Editing an antibody Fv against a Hyphomicrobiales nucleotidyl transferase domain protein

The target is a polymerase nucleotidyl transferase domain-containing protein from Hyphomicrobiales.

Target sequence: MTQGGLSPSLDAAVERLRALAPVERVILFGSRARGDHDHDSDWDLCVLLNDDIPPGIYTPGAMWRAVRDLGLPIHVVPMRRSVYEAKRLDVNALAHDVAREGIVLFDEAAGPRP

Starting Fv, with heavy (HC) and light (LC) chains each numbered sequentially: VH: QVQLQESGPGLVKPSETLSLTCTVSGFSVSKGAWHWVRQAPGKGLEWLGVILGGEITFYNTPFTSRLTISVDTSKNQFSLKLSSVTAADTAVYYCARRSGVAVSHWGQGTLVTVSS VL: EIVLTQSPDFQSVTPKEKVTITCRASQSVEENLHWYQQKPDQSPKLLIKHATELESGIPSRFSGSGSGTDFTLTINSLEAEDAATYYCQQLYPFPFTFGQGTKLEIK

All structures and binding effects here are computed predictions, and none was measured experimentally.

1. Good or bad for binding: HC Phe58→Leu? Result: Neither, by prediction, so the starting design remains the running best. In CDR-H2, phenylalanine rests against target Leu6, Ile103 and Leu105, and leucine keeps the first two contacts. A smaller hydrophobic side chain seems adequate for this patch.

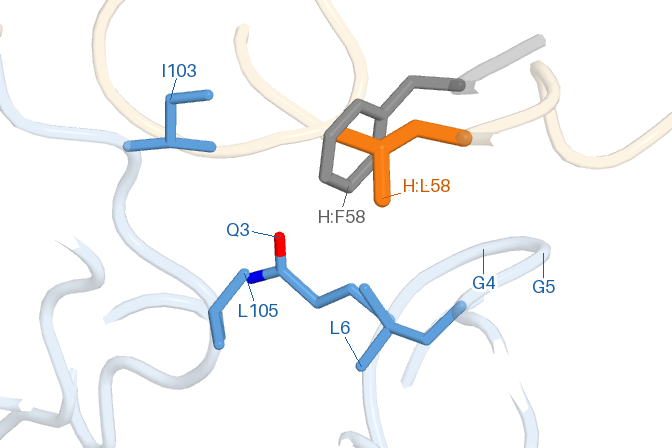
HC Phe58→Leu, with the old side chain in gray, the new one in orange, and target residues including Leu6, Ile103 and Leu105 in blue. Throughout, dashed lines are the polar contacts of just the one model drawn; the description keeps to bonds found in a majority of the models.

2. In terms of binding, is LC Gln27→Phe + Glu30→Asp an improvement or a regression over the running best? Result: Neither; it is predicted to perform on par and is set aside. In CDR-L1, Phe27 touches target Ala109 as well as Ala110. Asp30 keeps the salt bridges to target Arg25 and Arg88 but no longer reaches Tyr84. Charge may matter more than length here, although the two edits could offset each other.

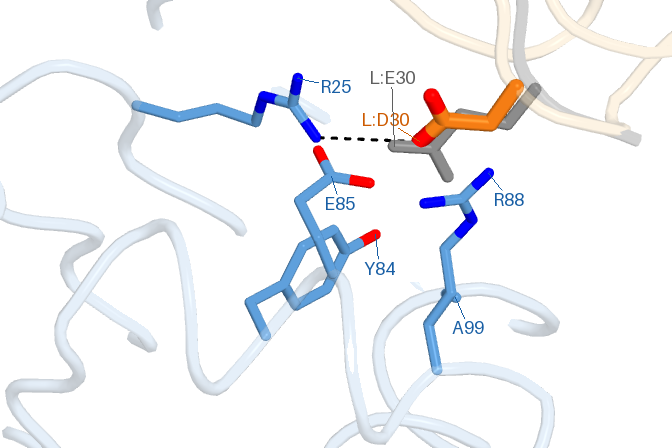
LC Glu30→Asp beside target Arg25, Tyr84, Glu85 and Arg88.

3. Does LC Phe94→Leu retain, exceed or fall short of the binding of the running best? Result: It is predicted to exceed it and becomes the running best. Both side chains lie against target Ile103, but with leucine in CDR-L3, nearby LC Tyr92 gains a hydrogen bond to target Tyr84 and a backbone pairing with Val104. HC Ile56 also meets target Arg32. The smaller residue may let the loop settle more closely.

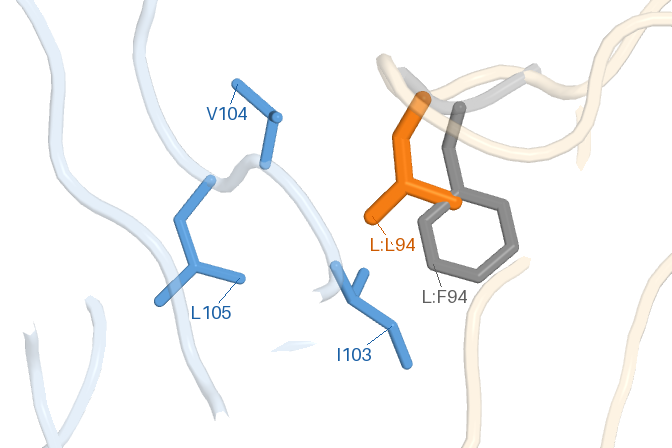
LC Phe94→Leu beside target Ile103, Val104 and Leu105.

4. Good or bad for binding: HC Lys31→Ser + Ala33→Asn? Result: Good, by prediction, and both edits are carried forward. In CDR-H1, Ala33 only grazes target Arg34, whereas asparagine hydrogen-bonds to the backbone of target Arg32 and Ala33. Ser31 gives up lysine's contact with target Asp36 and adds a second hydrogen bond to His37. An amide suits exposed backbone, but the binding pose also shifts, and neither edit can take the credit alone.

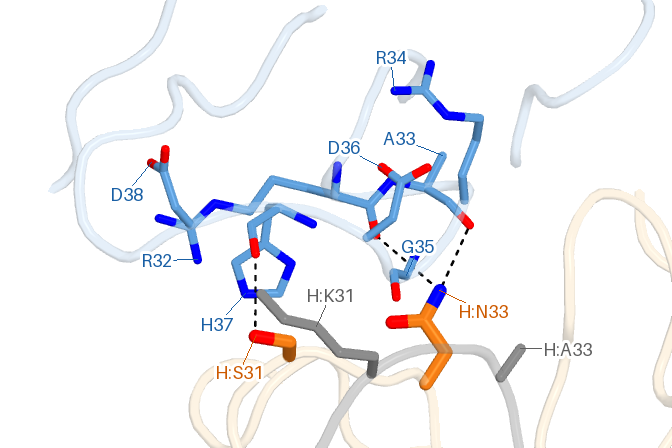
HC Lys31→Ser + Ala33→Asn along the target stretch from Arg32 to Asp38.

5. Is HC Gly53→Ser an improvement or a regression over the running best? Result: An improvement in predicted binding, and the edit is kept. Glycine in CDR-H2 scarcely reaches target His37, while serine hydrogen-bonds to target Arg32 and nestles against it and Trp43. HC Arg97 and Gly100 also gain bonds to the target backbone at Gly35 and Arg34. A small polar side chain appears to fill unused space.

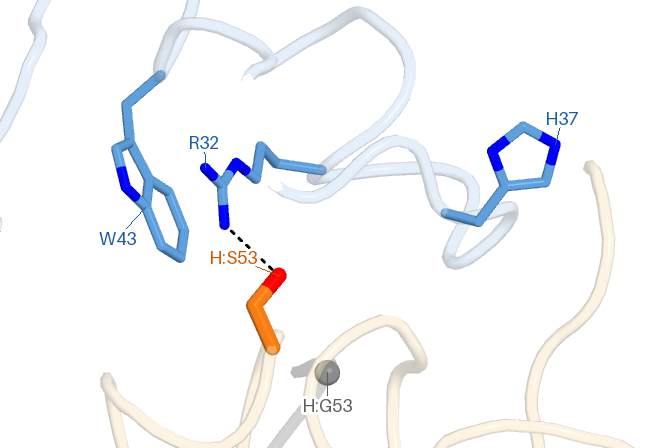
HC Gly53→Ser beside target Arg32, His37 and Trp43.

6. Does LC Glu31→Trp + Phe96→Val retain, exceed or fall short of the binding of the running best? Result: It is predicted to fall far short and is dropped. Before the edits, Glu31 forms a salt bridge with target Arg88, and Phe96 leans on target Ile103. The candidate cannot be placed reliably on the target, so its contacts are unknown. Lost charge, added bulk at 31 or reduced packing at 96 could each contribute.

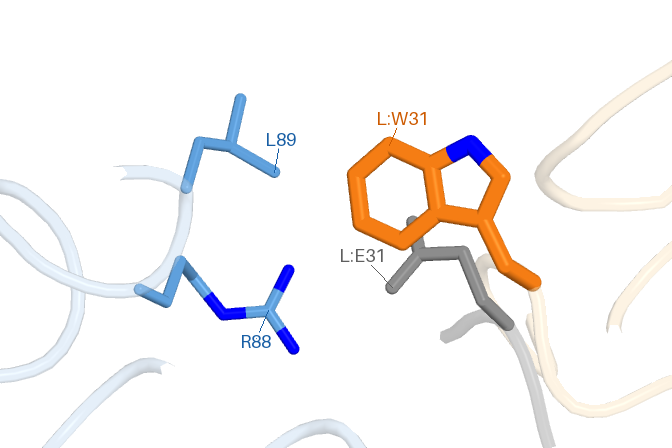
LC Glu31→Trp with target Arg88 and Leu89.

7. Good or bad for binding: LC Glu30→Lys? Result: Very bad, by prediction, and the running best stands. Glutamate bridges target Arg25 and Arg88 and hydrogen-bonds to Tyr84. Lysine gains a salt bridge with target Glu85 but puts a positive charge beside both arginines, and both it and LC Tyr92 lose their bonds to target Tyr84. One new ion pair probably cannot pay for two attractions turned into repulsions.

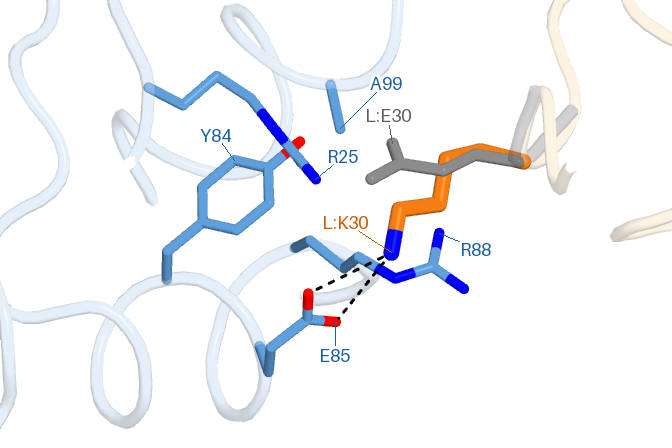
LC Glu30→Lys among target Arg25, Tyr84, Glu85 and Arg88.

8. Is LC His50→Gln + Tyr92→Val an improvement or a regression over the running best? Result: Neither; modelled binding is on par, and the pair is not adopted. In CDR-L2, Gln50 stays against target Arg100 and adds a bond to its backbone. Val92 loses tyrosine's hydrogen bonds to target Arg25 and Tyr84 but preserves the packing and backbone pairing with Val104. Either those lost bonds are dispensable or the glutamine compensates.

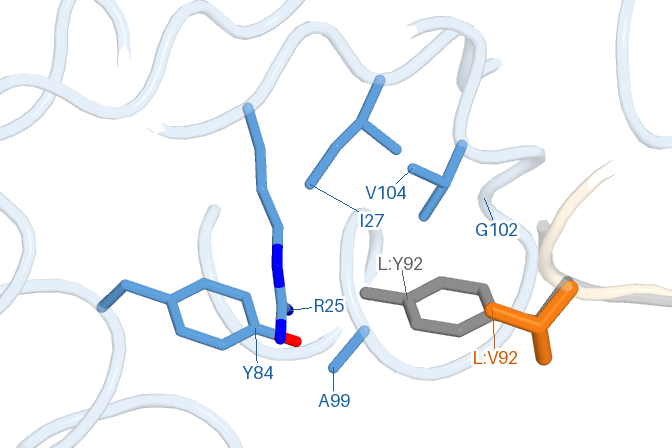
LC Tyr92→Val near target Arg25, Tyr84, Gly102 and Val104.

9. Does HC Ser30→Gln retain, exceed or fall short of the binding of the running best? Result: It is expected to retain it, and serine stays. This CDR-H1 residue merely brushes target His39 as serine and His37 as glutamine. It seems too peripheral for the exchange to matter.

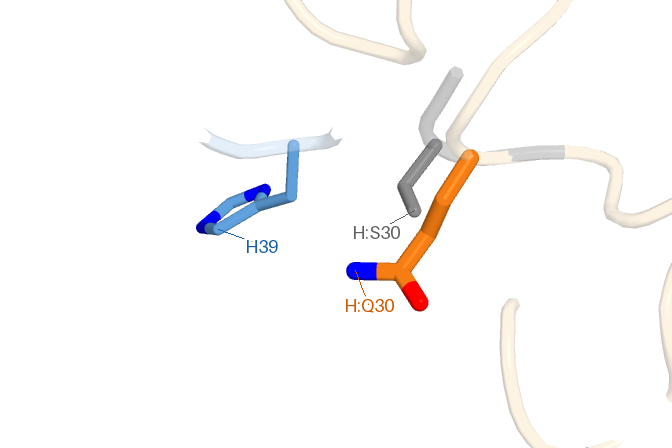
HC Ser30→Gln near target His39.

10. Good or bad for binding: HC Arg98→Leu + LC Tyr92→Ile? Result: Very bad in the prediction, so both edits are discarded. Arg98 in CDR-H3 hydrogen-bonds to the target backbone at Ala33 and Glu101, whereas leucine makes only glancing contact with target Arg34. Ile92 still touches target Val104 but loses the backbone pairing there, along with the bonds to target Arg25 and Tyr84. Both chains lose polar anchors, and their shares of the damage cannot be separated.

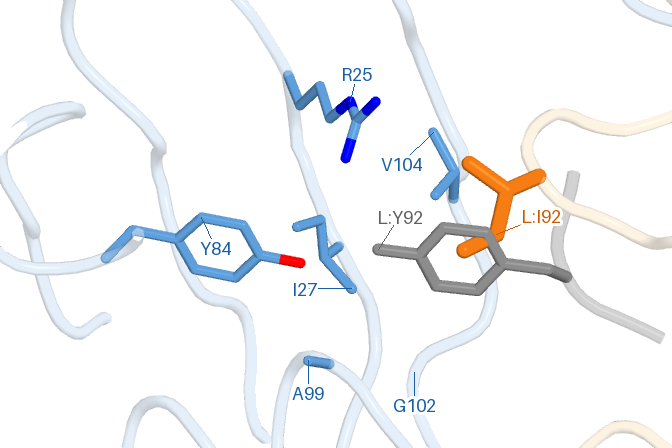
LC Tyr92→Ile near target Arg25, Tyr84, Gly102 and Val104.

11. Is HC Arg98→Phe alone an improvement or a regression over the running best? Result: A regression in predicted binding, so arginine stays. Like leucine, phenylalanine hardly reaches target Arg34 and cannot bond to the backbone of Ala33 or Glu101. HC Arg97 also loses its bond to target Gly35. This single edit suggests that the site needs arginine's hydrogen-bond donors, which hydrophobic bulk does not replace.

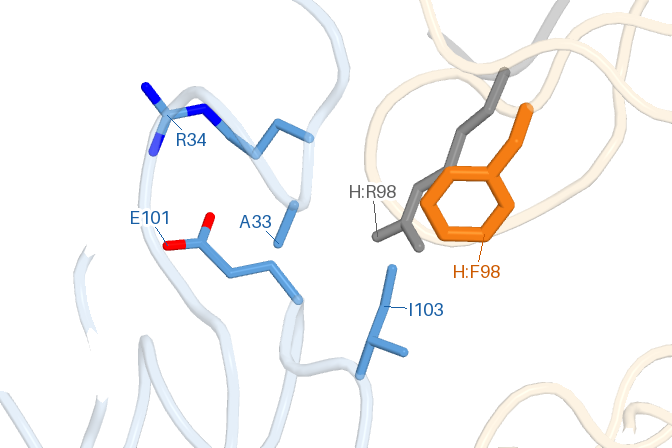
HC Arg98→Phe among target Ala33, Arg34, Glu101 and Ile103.

12. Does LC Glu31→Asp retain, exceed or fall short of the binding of the running best? Result: It is predicted to retain it, and the running best is unchanged. The shorter acid loses the salt bridge to target Arg88 and only skims that residue and Leu89. This bridge appears to contribute little, perhaps because LC Glu30 already pairs with the same arginine.

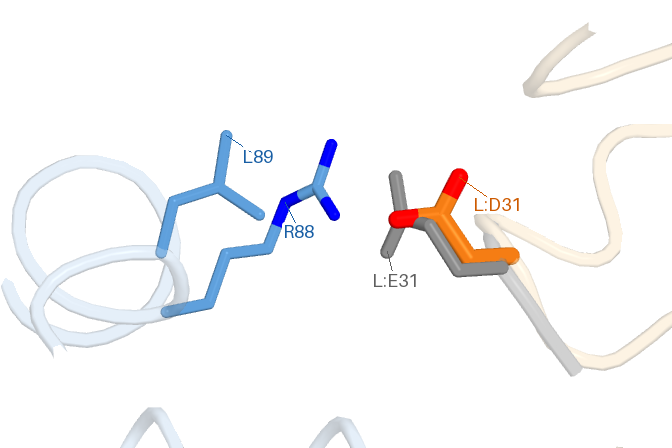
LC Glu31→Asp beside target Arg88 and Leu89.

13. Good or bad for binding: HC Asn33→Gln? Result: Very bad, as modelled, and asparagine is kept. Asparagine bonds to the backbone of target Arg32 and Ala33 and sits against Gly35; glutamine keeps only the Ala33 bond. HC Arg97, Arg98 and Gly100 each lose a bond to the same target stretch. One extra methylene seems enough to disturb a closely fitted network shared by CDR-H1 and CDR-H3.

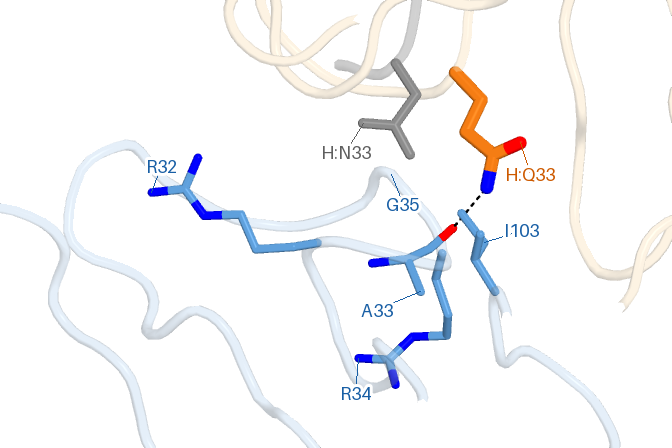
HC Asn33→Gln beside target Arg32, Ala33, Arg34 and Gly35.

14. Is LC Pro93→Arg an improvement or a regression over the running best? Result: An improvement in computed binding, and this candidate becomes the running best. Arginine preserves proline's contact with target Val104 and extends from CDR-L3 to form a salt bridge with target Asp107. That pairing plausibly outweighs two lost hydrogen bonds, from LC Tyr92 to target Tyr84 and from the LC Leu94 backbone to target Val104.

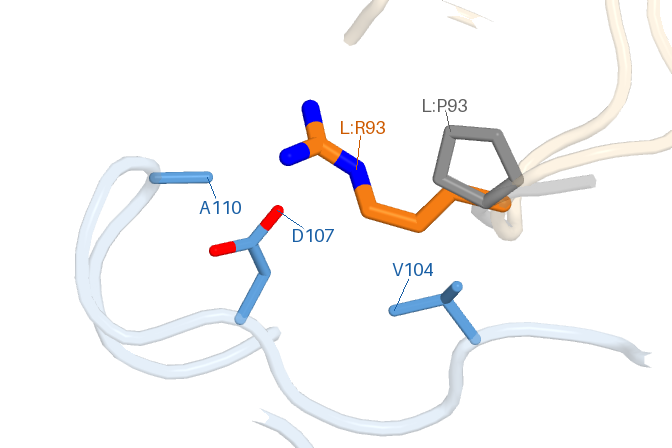
LC Pro93→Arg beside target Val104, Asp107 and Ala110.

15. Does LC Phe96→Trp retain, exceed or fall short of the binding of the running best? Result: It is predicted to fall short and is not kept. Either ring contacts target Ile103. With tryptophan, however, LC Arg93 trades its salt bridge to target Asp107 for contacts with Ala110 and Gly111, and HC Asn33 loses touch with target Gly35. The larger ring may displace its neighbors while finding no new partner itself.

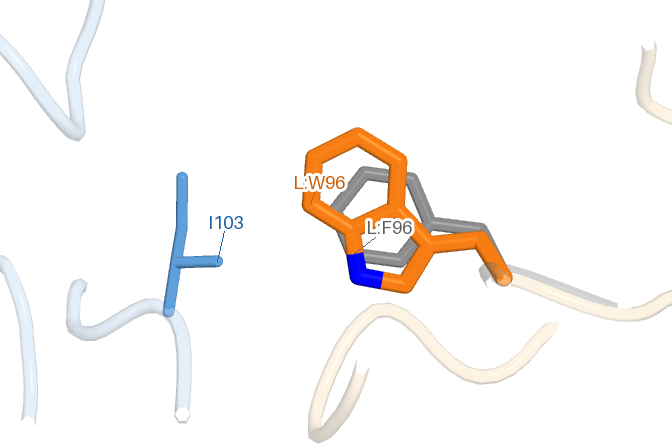
LC Phe96→Trp beside target Ile103.

16. Good or bad for binding: HC Ser53→Gly + Val101→Ile? Result: Neither, by prediction, and the running best stands. Returning to glycine removes serine's contacts with target Arg32 and Trp43, while Ile101 in CDR-H3 touches target Glu101 as well as Arg100. Since serine helps on its own in candidate 5, isoleucine may be offsetting its removal. Yet the bridge from LC Arg93 to target Asp107 also disappears, so the contacts do not fully explain the tie.

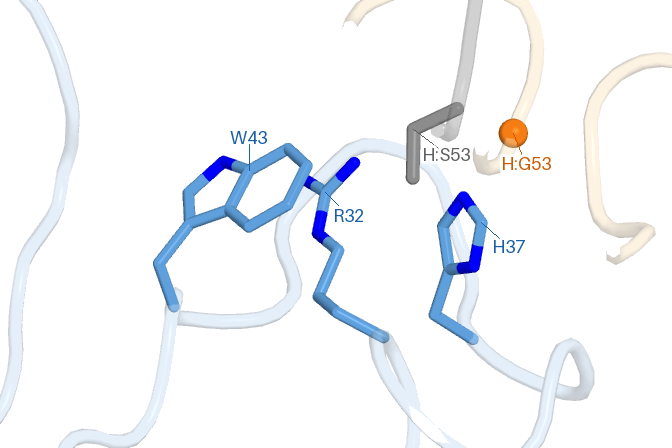
HC Ser53→Gly beside target Arg32, His37 and Trp43.

17. Is LC Asn32→Phe an improvement or a regression over the running best? Result: A large regression in predicted binding, and the edit is rejected. Asparagine in CDR-L1 hydrogen-bonds to the backbone of target Ala99. Phenylalanine loses that bond and spreads over target Ala99 through Gly102. Meanwhile, LC Glu30 stops packing against target Tyr84, and LC Arg93 loses its bridge to target Asp107. Although it touches more residues, the ring probably covers polar backbone without satisfying it.

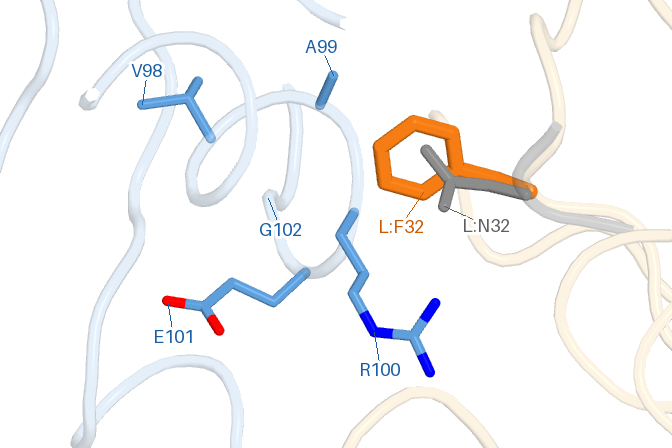
LC Asn32→Phe along the target stretch from Val98 to Gly102.

The best design overall is candidate 14, which carries HC Lys31→Ser + Ala33→Asn + Gly53→Ser and LC Pro93→Arg + Phe94→Leu. It is predicted to bind far better than the starting design, and its interface is modelled with confidence.

Final sequence: VH: QVQLQESGPGLVKPSETLSLTCTVSGFSVSSGNWHWVRQAPGKGLEWLGVILSGEITFYNTPFTSRLTISVDTSKNQFSLKLSSVTAADTAVYYCARRSGVAVSHWGQGTLVTVSS VL: EIVLTQSPDFQSVTPKEKVTITCRASQSVEENLHWYQQKPDQSPKLLIKHATELESGIPSRFSGSGSGTDFTLTINSLEAEDAATYYCQQLYRLPFTFGQGTKLEIK

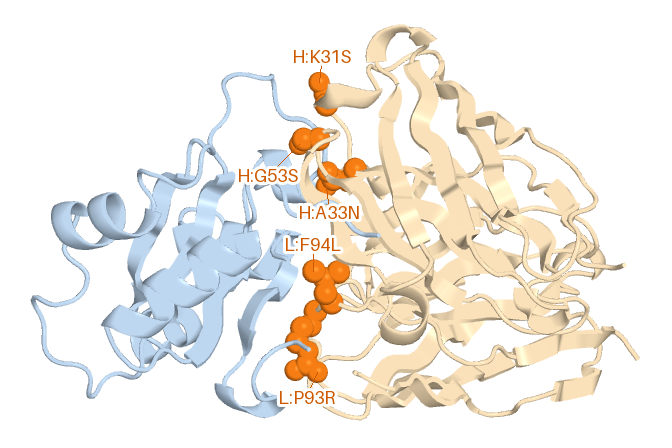
The whole final complex, with the target in pale blue, the binder in pale orange, and side chains that differ from the start as orange spheres.

On the heavy chain, the predictions favor polar side chains that fit the target backbone from Arg32 to Gly35. HC 33 prefers asparagine to the longer glutamine, and HC 98 prefers arginine, which also reaches the backbone of target Glu101. A small serine at HC 53 suits target Arg32 and Trp43, although glycine is tolerated together with HC Ile101.

On the light chain, they favor an acid at LC 30 facing target Arg25 and Arg88, asparagine at LC 32 for the backbone of target Ala99, and arginine at LC 93 near target Asp107. Target Ile103 is best served by hydrophobic residues of limited size: leucine over phenylalanine at LC 94, and phenylalanine over tryptophan at LC 96. Modest exchanges at HC 30, HC 58 and LC 31 make little predicted difference.

The predictions argue against a positive charge at LC 30, extra length at HC 33, a larger ring at LC 96, and hydrophobic replacements for the backbone-binding side chains at HC 98 and LC 32.